# Side-chain swaps in an antibody Fv directed at a bacterial SRPBCC family protein

A methionine in a short loop between two helical stretches marks the site examined here on a bacterial SRPBCC family protein. The stretch before it is rich in nonpolar side chains, and lysines and an arginine lie nearby. Every structure and binding outcome below is predicted by computation, and none is measured.

Target sequence: MKYSVSITIDKPVDEVIALFDNVDNMKKWMEGLESFEHISGTPGEVGAKSRLEFKMGKREIEMIETITAKNLPEEFTGTYEAKGVFNIVKNSFEPLPDNKTKYSTEQEFQFKGFMKIIGLLMPGAFKKQSMKYLRDFKTFAESQ

Starting Fv: VH: QVQLQQSRAELARPGASVKMSCKASGYTFTDNLMQWVKQRPGQALEWIGYIIAEFPYIKNNQKFKDKATLTADKSSSTAYMQLSSLTSDDSAVYYCARRLNGRVYWGQGTTLTVSS VL: DIVLTQSPAILSVTPGDSVSLSCRASQSEDSVHHWYQQRSHESPRLLITYDTDLTSGIPSRFSGNGSGTDFTLNINSVETEDFGMYFCQQFTPNSATFGGGTKLEIK

The two are predicted to dock like this:
């Protein structure tokens, strides 16, 4: 399953990137994120692995993030592995007129087991959640 | 172009059973979601259940758990709904609807009339 | 059980008016919402999918918005072909409940 989403942020691209690339900010805008723990590699660099723990309603979700590409503003790509789900997220930032930024993500999901059923049943739910993260980041970034 | 062709109108007596069909054409039958919907004249749409034929994965509205049985035949690209123990309350138009590539396609409806 | 409440039940307007139709869900966890149009004696037609996405081939005067439990279908400058019934549907892994409908009729 593949899709792209984007949003316009009313801040200059360099400011947006500084906020995005600061791990301490993740809990401030990512609803449900309970912990972010570095596991291996050099923090913030390609090959770095981190454990993320989310609580979403009654569900607790653990994912392993791996940074696979970093060339901001054009690209920050991570992979996210959880039970039955492998997700590839390519982030890109484009400066716009009037000191604004277009933040875009290209998303790919690969499902196994029961998650194949959910992916077939509710493919739009994933895009909906991705847009929620973009809106929450926009709100956070514009408040700083 | 995707089309859903439903079986012809049915006239049945109380206590009987009927089995309706919904045949897909214009696209290869796959692990797509097929839903079934009831509508009595002048009333709202009421979901009966849905099926994904691959697994299969079947979910029924609890109201229809003992009334409606959903099946599918991949080789003929046809979904089926059997209604049992018919009463006059089962008189309605029944639709099938398929979700494919982010779109929902509706059949023309099958009218069931249950009369004594 | 999931309940979808649509309001108003009947909306009488003149062609050219702009209107908003409401759908409220009793819960929204793990759900997406769709909007359908049904003209007299026809099968339903998908207008809005996944809360806000306009279906290909539907005029741009239709739009959907909302989040959580509150959803709205907007029709800018109603045309004569728009009169009929409108239904919202909430889709979850366990259900696909419809609202009671809103009848859009000519004043």
């Amino acid at each position: 399953m593949k899709y792209s989403v984007s949003i316009t942020i009313d801040k200059p691209v360099d400011e947006v990137i500084a906020l995005f690339d600061n791990v301490d900010n993740m809990k401030k805008w990512m609803e449900g994120l309970e912990s972010f723990e570095h596991i291996s590699g050099t923090p913030g660099e390609v090959g770095a692995k981190s454990r993320l723990e989310f609580k979403m309603g009654k569900r607790e979700i653990e994912m392993i993030e791996t940074i696979t590409a970093k060339n901001l503003p054009e690209e920050f790509t991570g992979t996210y592995e959880a039970k039955g789900v492998f997700n590839i997220v390519k982030n890109s930032f484009e400066p716009l007129p009037d000191n604004k930024t277009k933040y875009s993500t290209e998303q790919e999901f690969q499902f196994k087991g029961f998650m194949k059923i959910i992916g077939l049943l509710m493919p739009g739910a994933f895009k909906k959640q991705s847009m929620k993260y973009l809106r929450d980041f926009k709100t956070f970034a514009e408040s700083q | 172009q995707v089309q859903l062709q439903q079986s012809r109108a049915e006239l049945a007596r109380p206590g009987a059973s009927v089995k309706m069909s919904c045949k897909a054409s214009g696209y290869t039958f796959t692990d797509n979601l097929m839903q079934w919907v009831k509508q009595r004249p002048g009333q709202a749409l009421e979901w009966i259940g849905y099926i994904i034929a691959e697994f299969p994965y079947i979910k029924n509205n609890q109201k229809f758990k003992d009334k409606a049985t959903l099946t599918a035949d991949k080789s003929s690209s046809t979904a089926y709904m059997q209604l049992s123990s018919l009463t006059s309350d089962d008189s309605a138009v029944y639709y099938c609807a398929r979700r494919l590539n982010g779109r929902v396609y509706w059949g023309q409806g099958t009218t069931l009339t249950v009369s004594s | 059980d999931i309940v979808l409440t649509q309001s108003p039940a009947i909306l009488s307007v003149t062609p050219g008016d702009s209107v908003s139709l409401s759908c409220r869900a009793s819960q929204s966890e793990d759900s997406v919402h769709h909007w359908y149009q049904q003209r007299s004696h026809e099968s339903p037609r998908l207008l809005i999918t996944y809360d806000t996405d306009l279906t290909s081939g539907i005029p741009s005067r239709f739009s959907g918005n909302g989040s959580g439990t509150d959803f709205t279908l907007n029709i800018n400058s109603v045309e004569t072909e728009d009169f009929g019934m409108y239904f919202c549907q909430q889709f979850t892994p366990n259900s696909a409940t419809f609202g009671g409908g809103t009848k859009l009729e000519i004043k």

Residues are numbered sequentially along each chain, not by an antibody numbering scheme. The starting Fv cannot be placed on the target with confidence.

## Round 1: heavy-chain R99V + light-chain S31Q

If heavy-chain R99V + light-chain S31Q were made, binding would probably be compromised. The pair removes a positive charge from CDR-H3 and lengthens a polar side chain in CDR-L1. Neither the starting design nor the variant docks reliably, so contacts offer no explanation.

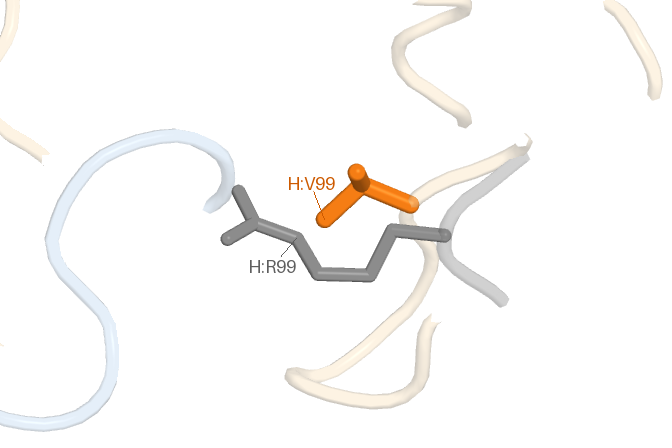
Heavy-chain R99V, with the old binder laid onto the new pose and no target residue near enough to draw; close-ups show old side chains in gray, new ones in orange and target residues in blue. In every panel, a dashed line is a polar contact in that particular model; the text goes by what most predictions agree on, which may be fewer bonds.

## Round 2: heavy-chain R99Q

In the event of heavy-chain R99Q, affinity will probably decrease. Glutamine keeps some of arginine's ability to form hydrogen bonds but drops its charge. The pose remains uncertain, and the starting design is retained.

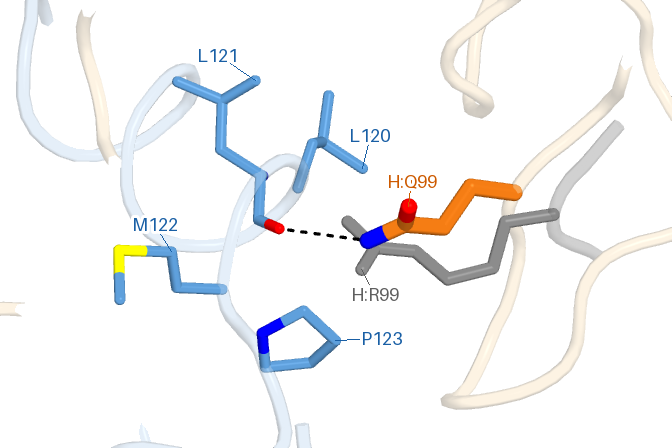
Heavy-chain R99Q with target Leu120, Leu121, Met122 and Pro123.

## Round 3: heavy-chain Y50L + Y57K

Heavy-chain Y50L + Y57K is predicted to hurt binding. Two CDR-H2 rings give way to a smaller nonpolar side chain and a flexible, charged one. Without a dependable pose the loss cannot be traced to either swap, and both tyrosines stay.

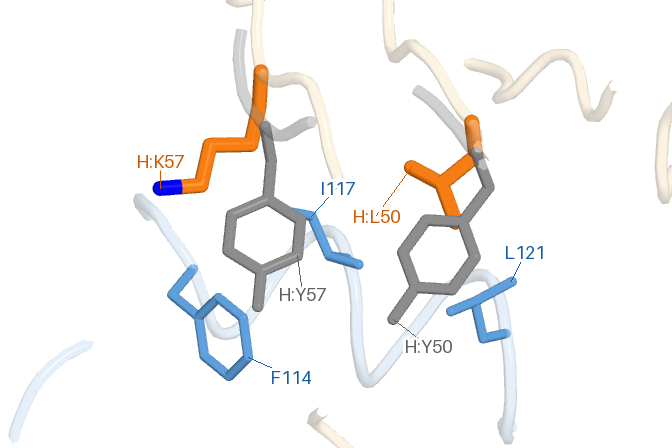
Heavy-chain Y50L + Y57K with target Phe114, Ile117 and Leu121, the old binder laid onto the new pose.

## Round 4: light-chain T92S

With light-chain T92S, predicted affinity rises sharply. The Fv now adopts a credible pose, in which light-chain Ser92 of CDR-L3 only grazes target Met122. So faint a contact cannot explain the gain. Removing threonine's methyl group may instead let the loop settle into a more suitable shape. This variant becomes the best design so far.

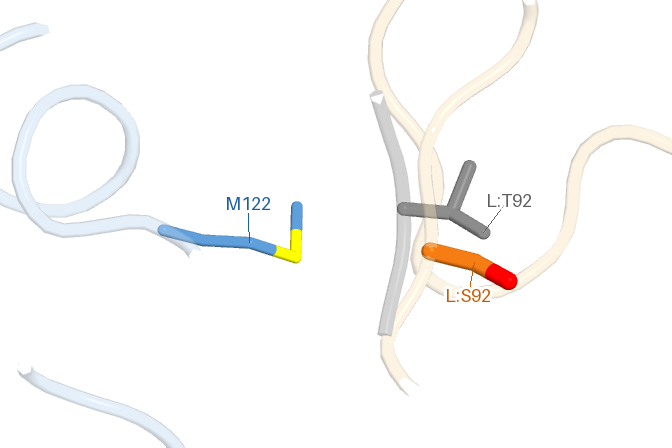
Light-chain T92S with target Met122.

## Round 5: heavy-chain L33V + light-chain D51E

If heavy-chain L33V + light-chain D51E is tested, it is expected to come out ahead of the best design so far. In CDR-H1, heavy-chain Leu33 only brushes target Leu121, whereas valine nestles against both Leu120 and Leu121. The shorter side chain may let this nonpolar surface approach more closely.

In CDR-L2, light-chain Glu51 keeps the aspartate's salt bridge to target Lys128 but not its close packing. Heavy-chain Arg99 also loses its hydrogen bonds to the backbone of target Leu120 and Leu121. Both swaps are carried forward, and their contributions cannot be separated.

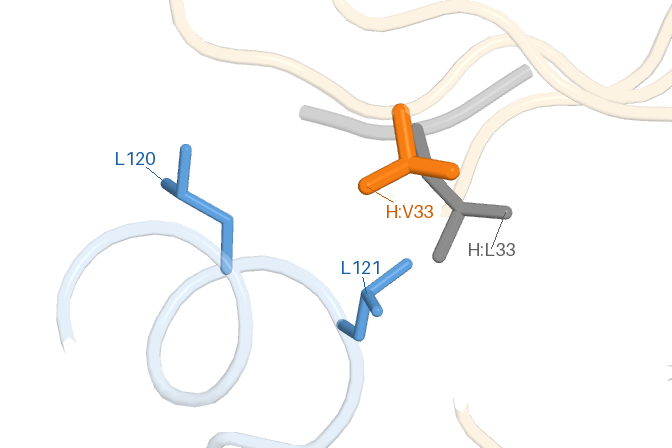
Heavy-chain L33V with target Leu120 and Leu121.

## Round 6: light-chain F91M + P93L

If light-chain F91M + P93L were made, binding would probably be much the same. In CDR-L3, Phe91 rests against target Leu121 and Met122, which methionine only skims. Leucine at position 93 keeps proline's contact with target Ile118 and trades Met122 for Phe114.

Elsewhere, light-chain Tyr50 gains target Met122, while heavy-chain Tyr57 loses target Phe114. Nonpolar contact seems to be redistributed with little net effect, and neither swap is kept.

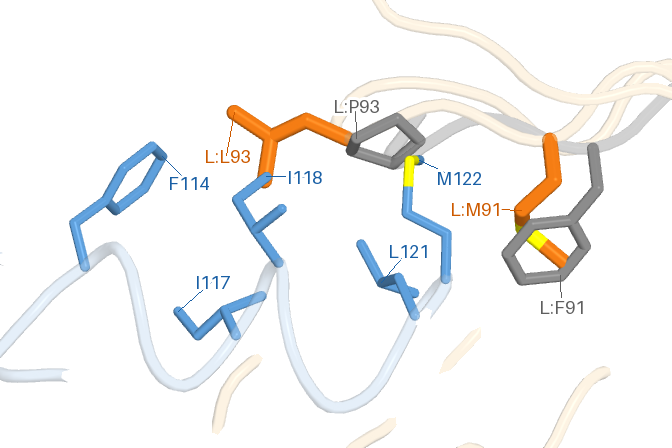
Light-chain F91M + P93L with target Phe114, Ile117, Ile118, Leu121 and Met122.

## Round 7: light-chain D30E + Y50F

In the event of light-chain D30E + Y50F, affinity will probably decrease steeply. Glutamate at position 30 in CDR-L1 preserves the salt bridge to target Arg59, so the visible change lies mainly in CDR-L2. There, light-chain Tyr50 lies against target Gly124 and Ala125, hydrogen bonds to the Gly124 backbone and uses its own backbone to bond with Lys128. Phenylalanine retains only the packing against Gly124.

Heavy-chain Arg99 regains a bond to the target Leu121 backbone, but heavy-chain Phe55 leaves target Leu120, and light-chain Val32 and Phe91 leave target Met122. The missing hydroxyl is a plausible cause, although it is not tested alone. The pair is discarded.

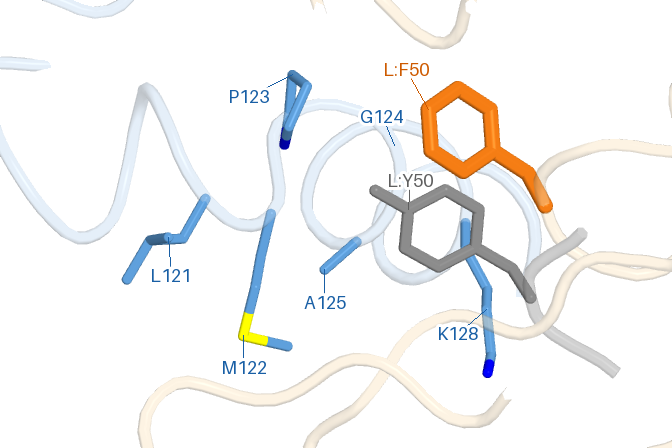
Light-chain Y50F with target Leu121 through Ala125 and Lys128.

## Round 8: light-chain Y50F + S92T

Light-chain Y50F + S92T is predicted to hurt binding badly. Phenylalanine sits against target Pro123 and Gly124, again without tyrosine's hydrogen bonds, and threonine barely reaches target Leu121 and Met122. The salt bridge from light-chain Asp30 to target Arg59 disappears, along with some nonpolar contacts, despite small gains elsewhere.

Because S92T undoes the favorable swap of round 4, either change could be responsible. Neither is kept.

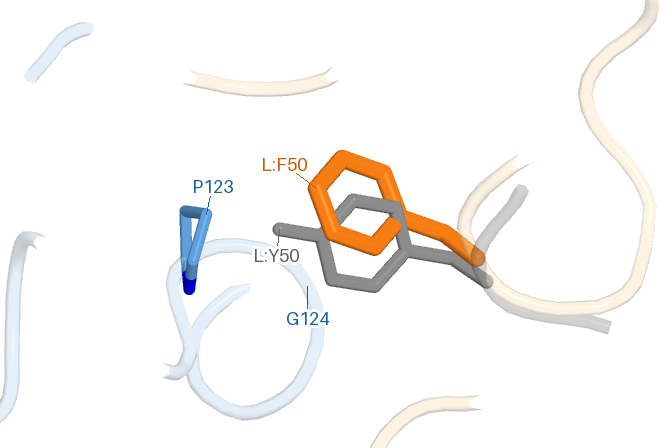
Light-chain Y50F with target Pro123 and Gly124, the old binder laid onto the new pose.

## Round 9: light-chain P93V

With light-chain P93V, predicted affinity holds steady. Proline contacts target Ile118 and Met122, while valine contacts Phe114, Ile118 and Leu121. Together with round 6, this suggests that the position accepts several nonpolar shapes and that touching more residues need not be an advantage. Proline stays in the best design so far.

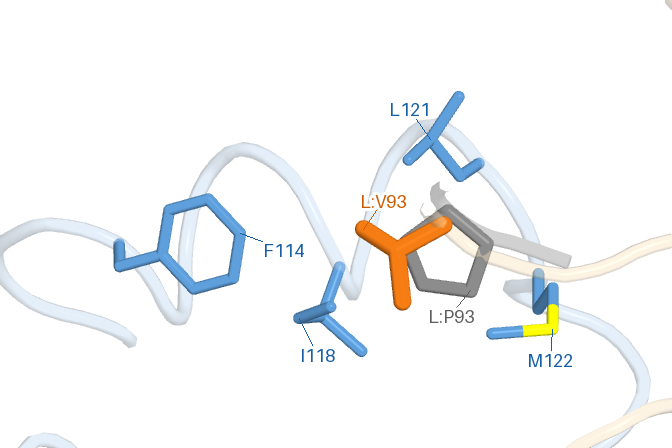
Light-chain P93V with target Phe114, Ile118, Leu121 and Met122.

## Round 10: heavy-chain F55D

If heavy-chain F55D is tested, it is expected to come out behind the best design so far. The CDR-H2 phenylalanine covers target Lys116, Ile117 and Leu120, whereas aspartate makes no lasting contact, even with the lysine. Heavy-chain Tyr57 also loses target Phe114, and new contacts from heavy-chain Ile52 and light-chain Tyr50 evidently do not compensate.

This part of the helix appears to favor nonpolar cover over a complementary charge, since much of a lysine side chain is itself hydrocarbon. The phenylalanine stays.

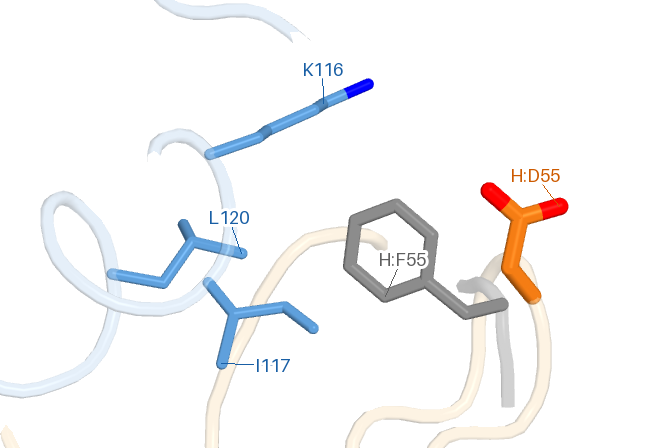
Heavy-chain F55D with target Lys116, Ile117 and Leu120.

## Round 11: heavy-chain R99Q + G102D + light-chain T52D + P93V

If heavy-chain R99Q + G102D + light-chain T52D + P93V were made, binding would probably be improved. In CDR-H3, Gln99 hydrogen bonds to the backbone of target Leu121, where arginine has no stable contact in the preceding design. Position 102 stays clear of the target as either glycine or aspartate.

In CDR-L2, Asp52 turns threonine's glancing contact with target Lys128 into a salt bridge. Light-chain Asp53 also pairs with this lysine as Glu51 lets go, and light-chain Tyr50 extends its packing to target Met122 and Lys128. Light-chain Val93 repeats the contacts of round 9.

All four swaps are carried forward. The acidic cluster around the lysine is chemically reasonable, but no single swap can be credited. R99Q alone is unfavorable in round 2, so its effect may depend on the surrounding design.

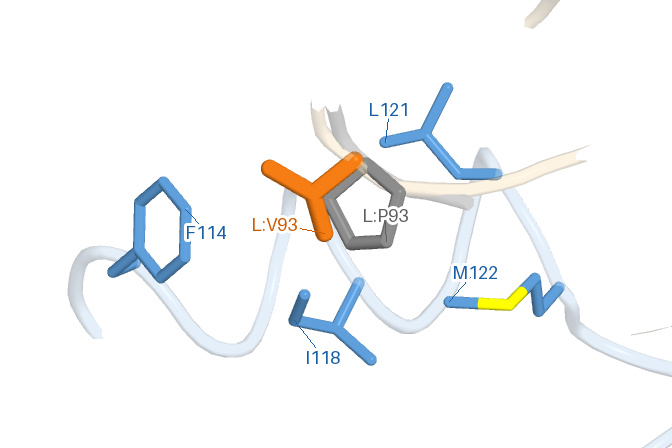
Light-chain P93V with target Phe114, Ile118, Leu121 and Met122.

## Round 12: light-chain Y50L + E51D

In the event of light-chain Y50L + E51D, affinity will probably fall a long way. Leucine keeps the packing against target Gly124, Ala125 and Lys128, and the bond from its own backbone to Lys128. It loses the contact with Met122 and the hydrogen bond to the Gly124 backbone.

Light-chain position 51 hardly meets the lysine with either acid, which points toward the tyrosine as the likelier cause. As with phenylalanine, the replacement has no hydroxyl to offer the target backbone. The pair is discarded.

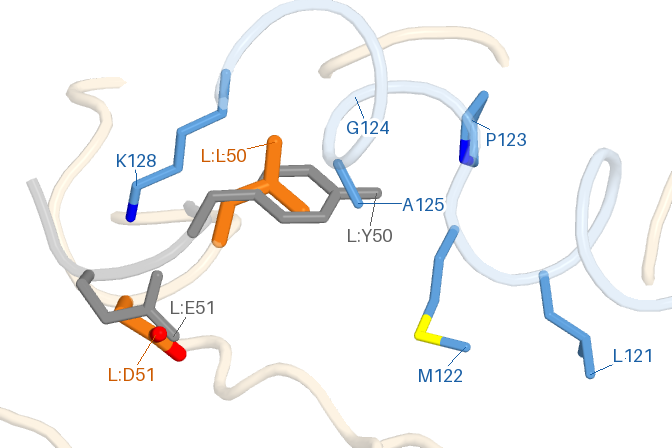
Light-chain Y50L + E51D with target Leu121 through Ala125 and Lys128.

## Round 13: heavy-chain Y57K + light-chain E29D + Y50L + D52R

Heavy-chain Y57K + light-chain E29D + Y50L + D52R is predicted to hurt binding severely, and the Fv can no longer be positioned reliably. Before the swaps, heavy-chain Tyr57 lies against target Phe114 and Ile117, light-chain Glu29 pairs with target Lys58, and light-chain Asp52 pairs with target Lys128.

The variant puts a charge where a ring met nonpolar residues, shortens one acid, makes another positive and again removes light-chain Tyr50. Any of these could contribute, and none is retained.

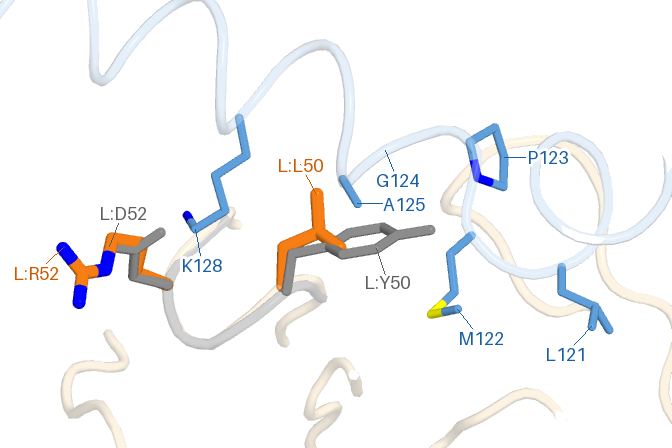
Light-chain Y50L + D52R with target Leu121 through Ala125 and Lys128, the variant laid onto the earlier design's pose.

## Round 14: light-chain F91V

With light-chain F91V, predicted affinity rises. Phenylalanine presses against target Leu121 and Met122, whereas valine only brushes them, and heavy-chain Ile52 also loses target Leu121. The contacts therefore do not explain the gain. A compact side chain might ease crowding around CDR-L3, although methionine, tried with P93L in round 6, brings no comparable benefit. The swap is kept.

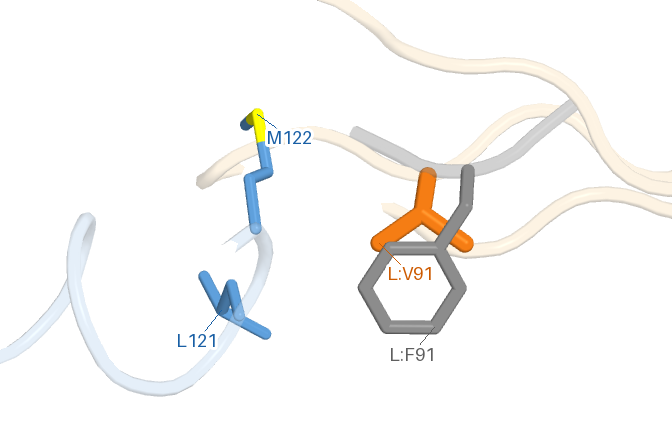
Light-chain F91V with target Leu121 and Met122.

## The final design

The round 14 variant is the best overall, with a confidently modelled interface and far better predicted binding than the start. It carries heavy-chain L33V + R99Q + G102D and light-chain D51E + T52D + F91V + T92S + P93V.

Final Fv: VH: QVQLQQSRAELARPGASVKMSCKASGYTFTDNVMQWVKQRPGQALEWIGYIIAEFPYIKNNQKFKDKATLTADKSSSTAYMQLSSLTSDDSAVYYCARQLNDRVYWGQGTTLTVSS VL: DIVLTQSPAILSVTPGDSVSLSCRASQSEDSVHHWYQQRSHESPRLLITYEDDLTSGIPSRFSGNGSGTDFTLNINSVETEDFGMYFCQQVSVNSATFGGGTKLEIK

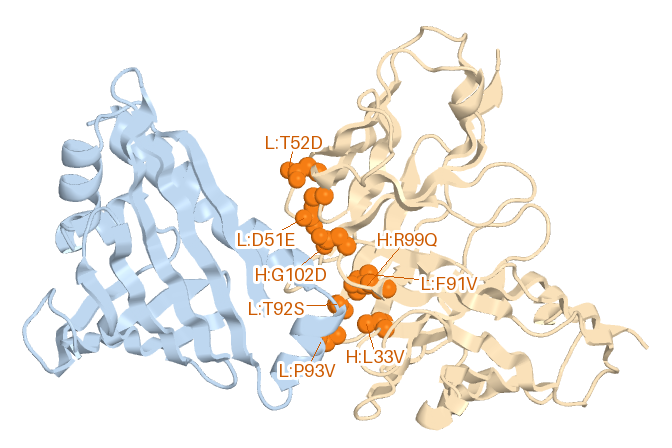
The whole final complex, with the target in pale blue, the binder in pale orange and side chains that differ from the start as orange spheres.

## What the target wants from a binder

The predictions favor nonpolar cover for the target helix from Phe114 to Leu121. Heavy-chain Val33, Tyr50, Ile52, Phe55 and Tyr57 supply it, together with light-chain Val93, while light-chain Val32 meets target Met122. Nearby, the small light-chain residues Val91 and Ser92 are preferred to phenylalanine and threonine, despite making little contact.

The target's exposed backbone appears to suit hydrogen-bonding side chains, with heavy-chain Gln99 at Leu121 and light-chain Tyr50 at Gly124. Its basic residues are met by acids, with light-chain Asp30 at Arg59 and light-chain Asp52 and Asp53 at Lys128.

The predictions disfavor replacing the CDR-H2 rings with charged residues, and possibly placing a positive charge opposite target Lys128. Above all they argue for keeping light-chain Tyr50: although it is never swapped alone, every variant lacking it is predicted to bind far worse.